Scientist: A lone arginine stands among the largely hydrophobic residues of this site on glutamate--tRNA ligase from Anaerotignum.

The target is: MEVRTRFAPSPTGYMHIGNLRTALYEYLIAKSQGGKFILRIEDTDQGRLVEGSLDVIYKTMKMTGLQHDEGPDVGGEYGPYVQSERMGLYMDYAKELVEKGEAYYCFCTKERLESLKEANAEGVSFAKYDRHCLNLSPEEVQAKLAAGEPFVIRQKMPESGTTSFHDMVYGDITVDNAELDDQILMKADGFPTYNFANVVDDHLMHITHVVRGSEYLSSTPKYN

The starting minibinder is: MNDAVEIFFSLLKSSEFKEGWKLLLKFIDGDEKYTPEEMRKAVKFIDAFFEFFEKKEEEILNQ

Predicted starting complex, target first:
């Protein structure tokens, strides 16, 4: 199985030295195993783009000599390698999750969401989305979509039971699933969230190893 | 662009830093698969190199 890693910077104005260190770990993993090192531009937050940031990314790759095997400038089998050029893919996957009952359309206005947060701040419960739109009938959903109402797509988190994980500092931690919040997958502007785009593209580009932030160990595939 | 990345690029022009970086990439860019031991050594090399960078960055910023 070919090892495939990626450096996935966002062109939001700041290249931190930690980004370069992360890129070097991804490069090491790929090159040490005869695999591929991919450059992917993660520009899904269009409101945060900064002029010239993309040029800084390319200059960094050139100056350091971290030659990528696939990317926006060199191409590759799984392109495009700029996330804003892949928008149809993310929506299609989000809709597939809706069809499977693992996600749902949410038409709640910004005003409604803000009023909900204020009510929860009065000590009723967690500041958590109340799943209003999960209770809409399929007919209501289709009518709102046909009417062109603005929407997001939310992941449907498990309703009951628990989720357990091991924390290196606090030991075994168990969380009641009722405390988990339904995360947004697709934003109202038609762009995916950062995390959803990464999951989709890591899958479609056959990424085998991911280094997160400056922590090499956080992406070590101990039981991959 | 932030100052740390500009300092890094500036240092890539110096003989000491440039040679260290070249050695690191040469170590990484081998044509053969790494053993687990070689992988651990490569990770330590990366960590040591960035500690070296941080010391050089501190020297520049304190001048």
């Amino acid at each position: 199985m070919e090892v495939r890693t990626r450096f996935a910077p966002s062109p939001t104005g700041y290249m931190h030295i930690g980004n370069l260190r992360t890129a070097l770990y991804e490069y090491l993993i790929a090159k040490s195993q005869g695999g591929k090192f991919i450059l992917r531009i993660e520009d899904t937050d269009q409101g945060r783009l900064v002029e010239g940031s993309l040029d800084v990314i390319y200059k960094t790759m050139k100056m350091t000599g971290l030659q990528h095997d696939e990317g926006p400038d060199v191409g590759g089998e799984y392109g495009p390698y700029v996330q804003s050029e892949r928008m149809g893919l993310y929506m299609d996957y989000a809709k597939e999750l809706v069809e499977k009952g693992e996600a749902y359309y949410c038409f709640c206005t910004k005003e409604r969401l803000e009023s909900l947060k204020e009510a929860n701040a009065e000590g009723v419960s967690f500041a958590k989305y109340d799943r209003h739109c999960l209770n809409l009938s399929p007919e209501e959903v289709q009518a709102k979509l046909a009417a062109g109402e603005p929407f997001v797509i939310r992941q449907k988190m498990p309703e009951s039971g628990t989720t357990s994980f091991h924390d290196m500092v606090y030991g075994d931690i168990t969380v009641d699933n009722a405390e988990l919040d339904d995360q947004i997958l697709m934003k109202a502007d038609g762009f995916p969230t950062y995390n959803f785009a990464n999951v989709v593209d890591d899958h479609l580009m056959h990424i085998t190893h991911v280094v997160r932030g400056s922590e090499y160990l956080s992406s070590t595939p101990k039981y991959n | 662009m932030n100052d740390a990345v500009e300092i890094f690029f500036s240092l890539l022009k110096s003989s000491e830093f440039k040679e260290g970086w070249k050695l690191l990439l040469k170590f990484i860019d081998g044509d053969e698969k790494y053993t687990p031991e070689e992988m651990r050594k490569a990770v330590k090399f990366i960590d040591a190199f960035f500690e070296f960078f941080e010391k050089k960055e501190e020297e520049i910023l304190n001048q």

Colleague: Every structure and binding effect here is computed, with nothing measured in a laboratory. Mutations are always in the binder, made on the best design so far, the template.

Scientist: In helix 1, binder F9 rests on target T60 and M63; in helix 2, binder L25 grazes the target around Y27 and L66. Does F9M with L25I push affinity up or down?

Colleague: Down, by prediction. No reliable pose emerges, so the contacts can't say why.

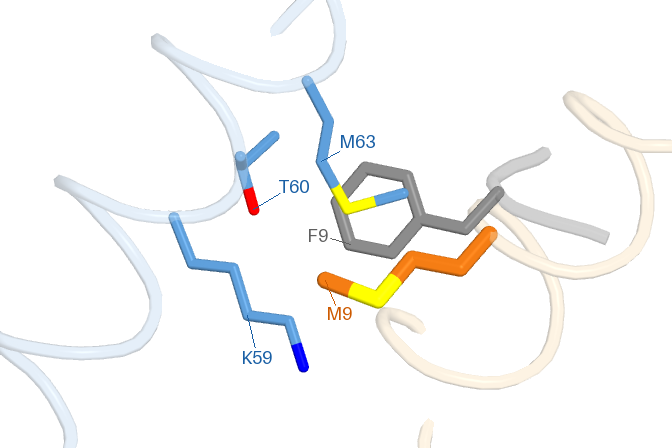
F9M is shown near target K59, T60 and M63, with the old side chain gray, the new orange and target residues blue. Throughout, dashed lines are the polar contacts of just the one model drawn; the text counts only contacts that most of the models share.

Scientist: Binder F8 touches target I17 and L20, alongside binder F9 on target T60 and M63. With F8L and F9Y, does the binder hold on any differently?

Colleague: Yes, it's predicted to hold better, and this becomes the template. The pose shifts: L8 meets target H16 and I17, Y9 meets target K59 and M63, and binder V5 and L12 gain contacts while some others disappear. The pair may seat helix 1 better.

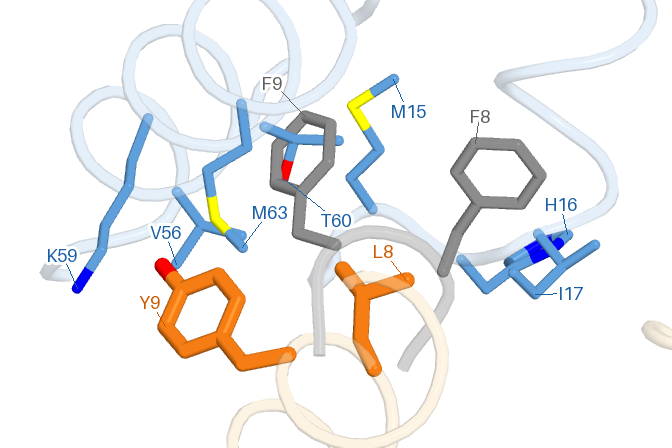
F8L and F9Y appear near target H16, I17, K59 and M63, with the old binder overlaid on the new pose.

Scientist: Binder K13 leans on target M63, and binder F17 brushes target I17, L20 and T64. How would you categorise K13V with F17L?

Colleague: Strongly affinity-reducing, as modelled. There's no dependable pose, and this variant cannot separate the two mutations.

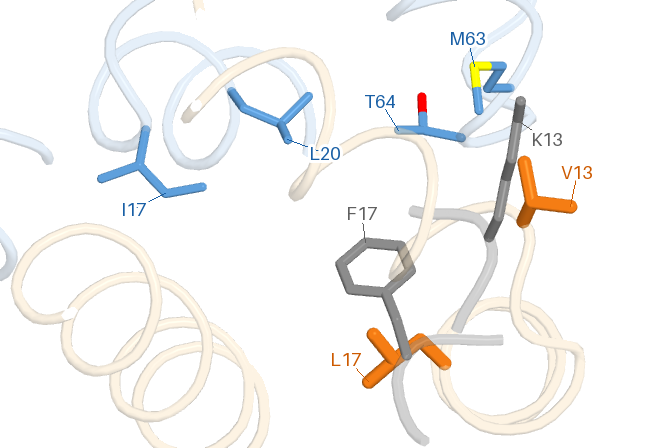
K13V and F17L are shown with target I17, L20, M63 and T64.

Scientist: Binder W21 lies against target L24, T64 and L66, hydrogen-bonding to the T64 backbone. Does W21Y weaken the interaction?

Colleague: Yes, greatly, in the prediction, leaving no convincing pose. Tyrosine probably cannot reproduce both the indole's broad packing and its hydrogen-bond geometry.

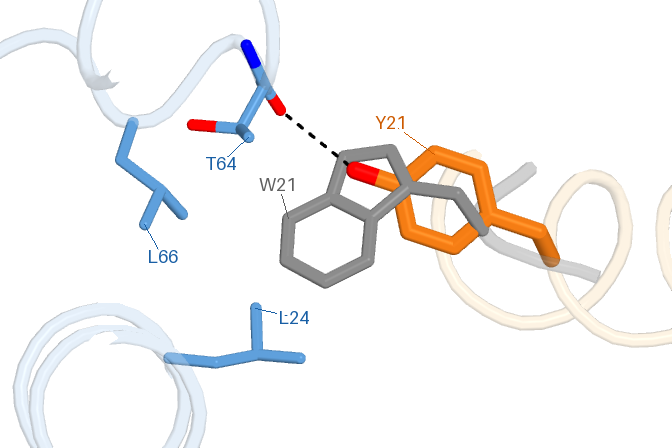
W21Y is shown with target L24, T64 and L66.

Scientist: Binder E51, in helix 3, hardly reaches target R21. Does E51N move affinity up or down?

Colleague: Neither, the prediction suggests, so the template stays. Asparagine hydrogen-bonds to R21, perhaps gaining little over bonding with water.

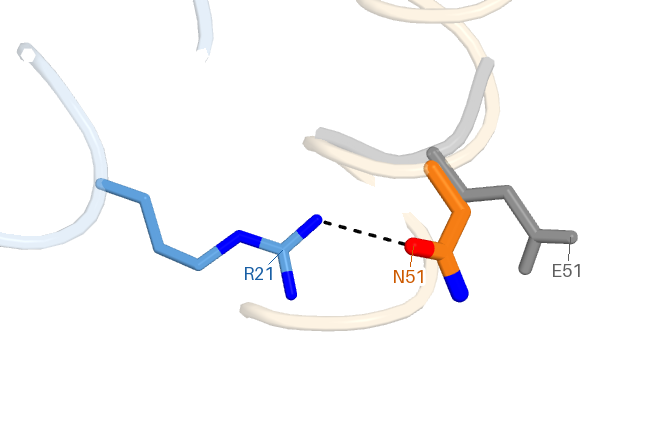
E51N appears beside target R21.

Scientist: Binder L12 sits on target M63 and T64. If we combine L12K with E51K, at the fringe of target R21, does the hold change?

Colleague: Yes, the modelled hold is far weaker, with no trustworthy pose. Burying lysine's charge could be costly, as could placing it near arginine.

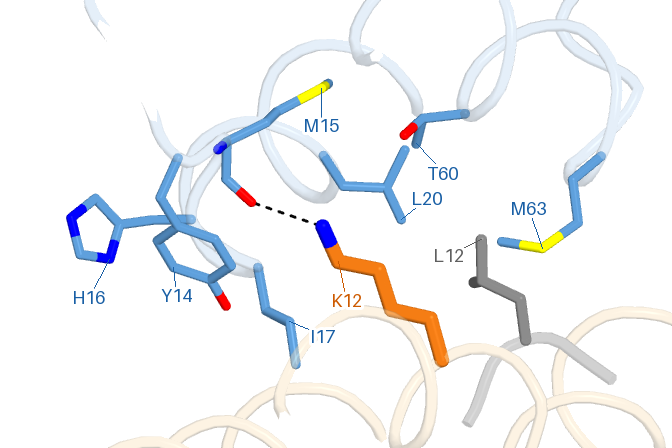
L12K is shown with target residues including I17, L20, T60 and M63.

Scientist: Take F17L alone, where phenylalanine skims target I17, L20 and T64. Enhancing, reducing or neutral?

Colleague: Sharply affinity-reducing, by prediction, even without K13V. The pose is uncertain. Since the ring makes so little target contact, it may be bracing the binder's own helices.

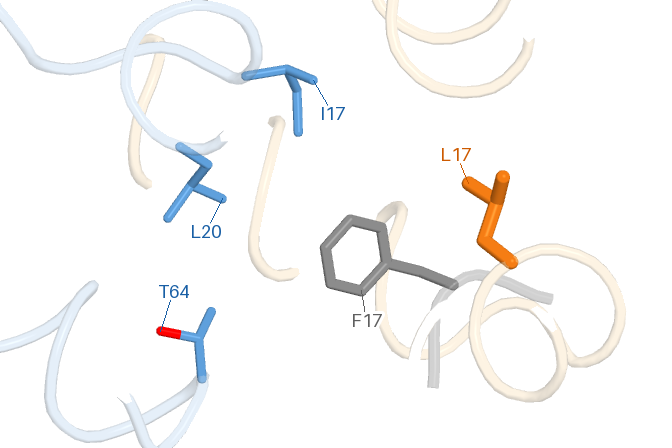
F17L is overlaid on the earlier pose near target I17, L20 and T64.

Scientist: Binder E54 touches target I17 and G18 and forms a salt bridge with R21. Does E54A weaken the interaction when paired with W21Y, at the contact with target L24, T64 and L66?

Colleague: Yes, predicted binding falls steeply, with no settled pose. W21Y does that alone, so E54A's effect stays unknown.

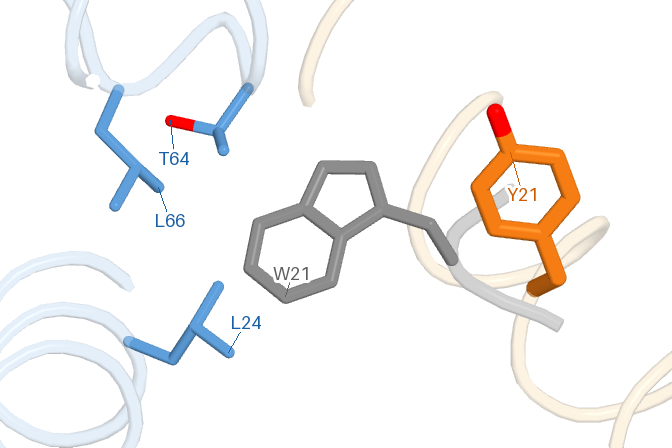
W21Y appears with target L24, T64 and L66.

Scientist: Near the binder's N-terminus, N2 touches target Y14, and V5 touches target Y14 and V56. Which way do N2S and V5W push affinity?

Colleague: Down, as computed. S2 has no stable contact and W5 keeps only target V56, while binder M1 picks up Y14. Binder L12 loses target T64, so tryptophan's bulk may displace the helix.

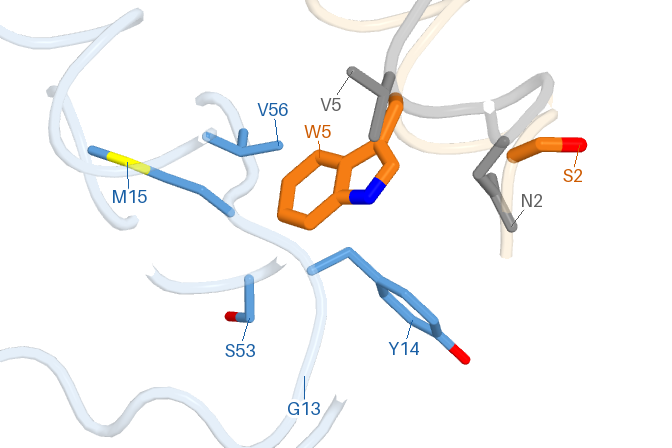
N2S and V5W are shown around target Y14, M15 and V56.

Scientist: If that valine on target Y14 and V56 changes through V5T, does the binder hold differently?

Colleague: Yes, it's expected to hold better, and T5 joins the template. It keeps target V56, which binder Y9 now reaches too, and binder D29 regains packing on target Y27. A valine-sized side chain with a hydroxyl may suit this edge.

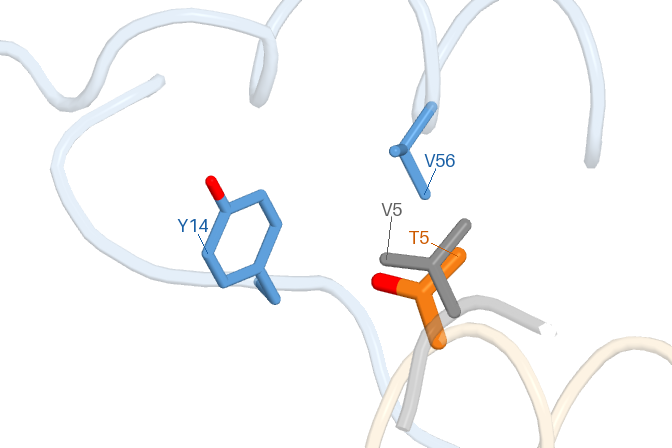
V5T appears beside target Y14 and V56.

Scientist: Binder L8 covers target M15, H16 and I17; binder E54 touches target I17 and pairs with R21. Categorise L8V with E54M.

Colleague: Heavily affinity-reducing in the prediction. V8 reaches only target Y14, while M54 touches target I17 and G18 without the salt bridge. Shorter reach, lost charge or both could explain it.

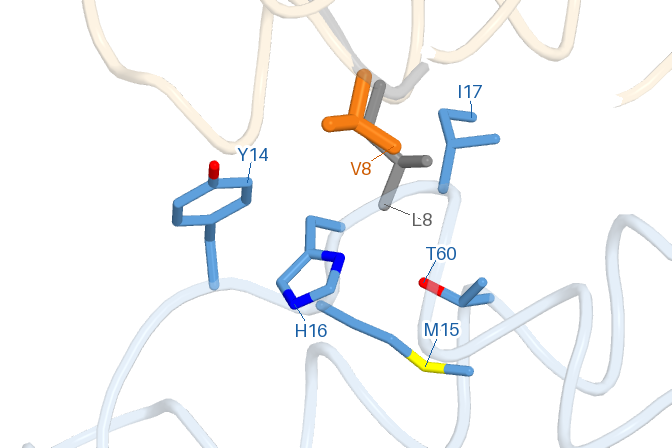
L8V is shown with target Y14, M15, H16 and I17.

Scientist: Binder Y9 spans target V56, K59 and M63, while binder L24 scarcely meets the target's own L24. Do Y9D and L24R weaken the interaction?

Colleague: Yes, severely, as modelled. Binder R24 packs against target L24, but D9 only grazes target K59 and M63, and binder D29 loses target Y27. Trading a ring for a short acid on a greasy surface is a plausible cause.

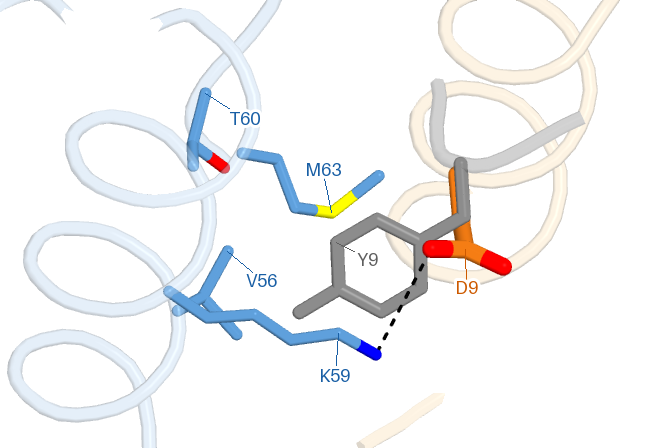
Y9D appears with target V56, K59, T60 and M63.

Scientist: Binder K33, in a loop, touches target Q33. Does K33R send affinity up or down?

Colleague: Neither, it seems from the prediction, so K33 stays. Arginine hydrogen-bonds to the Q33 backbone, probably too peripheral to matter much.

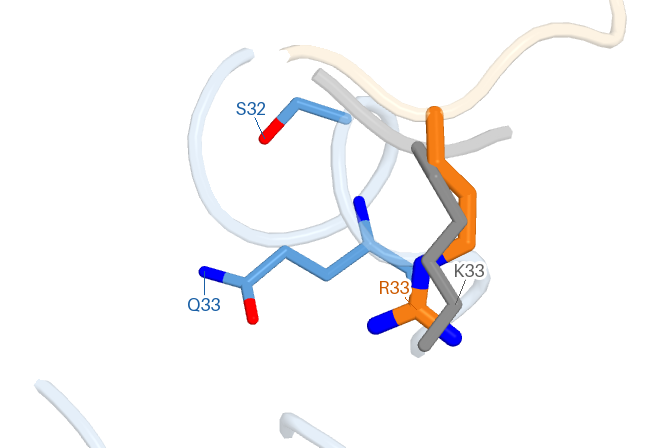
K33R is shown beside target S32 and Q33.

Scientist: Binder L12 contacts target M63 and T64; binder I28 contacts target L24, Y27, L28 and K31. Do L12F and I28M change the hold?

Colleague: Yes, the predicted hold is much poorer. F12 adds target L20, but M28 keeps only target L28, and binder T5 and Y9 leave target V56. The larger ring may pry helix 1 away, though neither mutation is isolated.

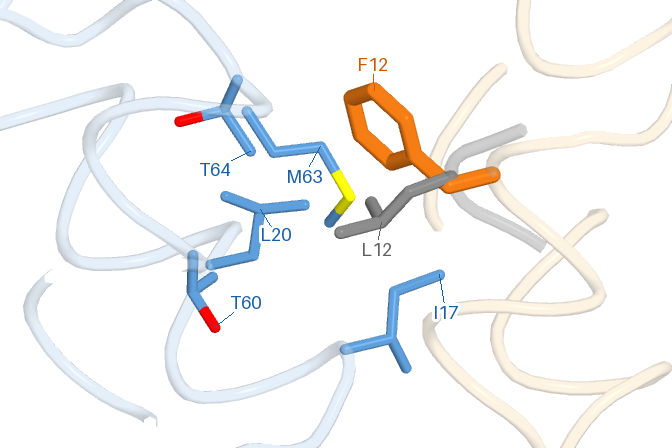
L12F appears among target I17, L20, M63 and T64.

Scientist: With binder I28 on that same patch and L25 skimming the target around Y27 and L66, how would you categorise L25N with I28K?

Colleague: About affinity-neutral, as computed, so the template stands. N25 has no lasting contact and binder D29 loses target Y27. K28 touches Y27 and hydrogen-bonds to the target's T64 backbone, which may compensate.

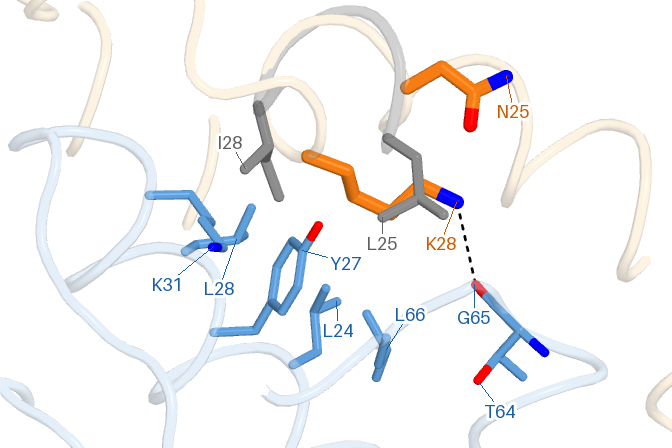
L25N and I28K are shown near target Y27, L28, T64 and L66.

Scientist: Binder K13 touches target M63, and binder D29 packs against and hydrogen-bonds to target Y27. Do K13Y and D29M weaken the interaction?

Colleague: Yes, by prediction. Y13 keeps M63, M29 moves to target L28, binder I28 loses target Y27, and binder L12 slides from target T64 to T60. That wider rearrangement may be the cost, since the previous variant tolerates losing D29's bond.

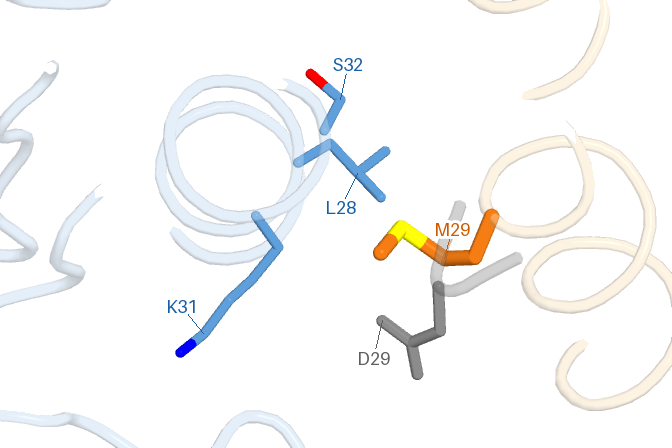
D29M appears near target L28, K31 and S32, with the old binder overlaid on the new pose.

Scientist: Binder L25 only brushes the target around Y27 and L66, and binder E51 now has no steady partner. Do L25M and E51D push affinity up or down?

Colleague: Up, in the prediction, and both are kept. M25 settles on target Y27 and L66, D51 forms a salt bridge with target R21, and binder D47 adds a backbone hydrogen bond to R21. Methionine's reach and a better-placed carboxylate may each contribute.

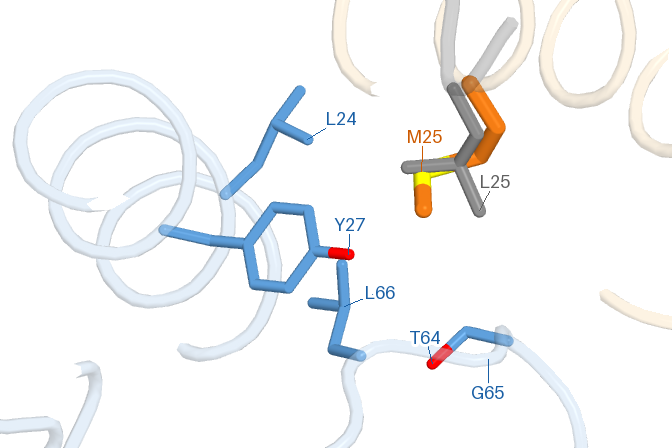
L25M is shown with target L24, Y27, T64 and L66.

Scientist: Which design is best overall?

Colleague: The one carrying V5T, F8L, F9Y, L25M and E51D, predicted to bind far better than the start, with a confidently modelled interface.

Its sequence is: MNDATEILYSLLKSSEFKEGWKLLMKFIDGDEKYTPEEMRKAVKFIDAFFDFFEKKEEEILNQ

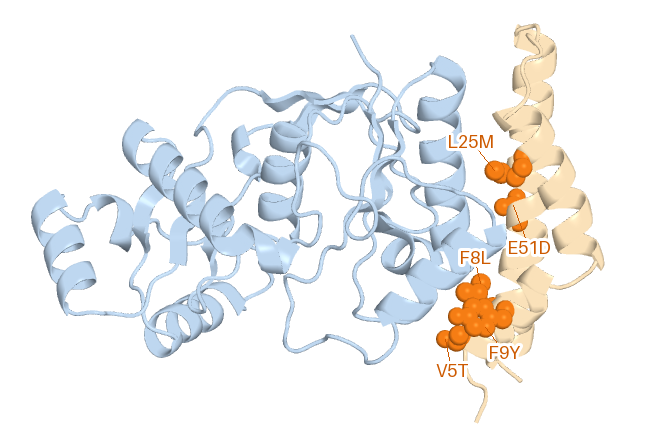
The final complex shows the target in pale blue, the binder in pale orange and side chains changed from the start as orange spheres.

Scientist: So what does this target want?

Colleague: The predictions favor a hydrophobic center with acids beside it. Binder W21 covers target L20, L24, T64 and L66 and bonds to the T64 backbone, while binder F17 and F50 add rings against target L20. Binder D47, D51 and E54 surround target R21.

Along binder helix 1, they favor a small threonine at 5, leucines at 8 and 12, and tyrosine at 9 across target V56, K59 and M63. In helix 2, the best design meets target Y27 with a flexible M25, plus I28 and D29.

The clearest things to avoid are W21Y and F17L, each predicted to be very damaging alone. Paired mutations also argue, less certainly, against bulk at binder positions 5 and 12, charge at 9 and 12, and shortening L8 while removing E54's acid. An extra hydrogen bond alone, as from binder N51 or R33, brings no clear predicted gain.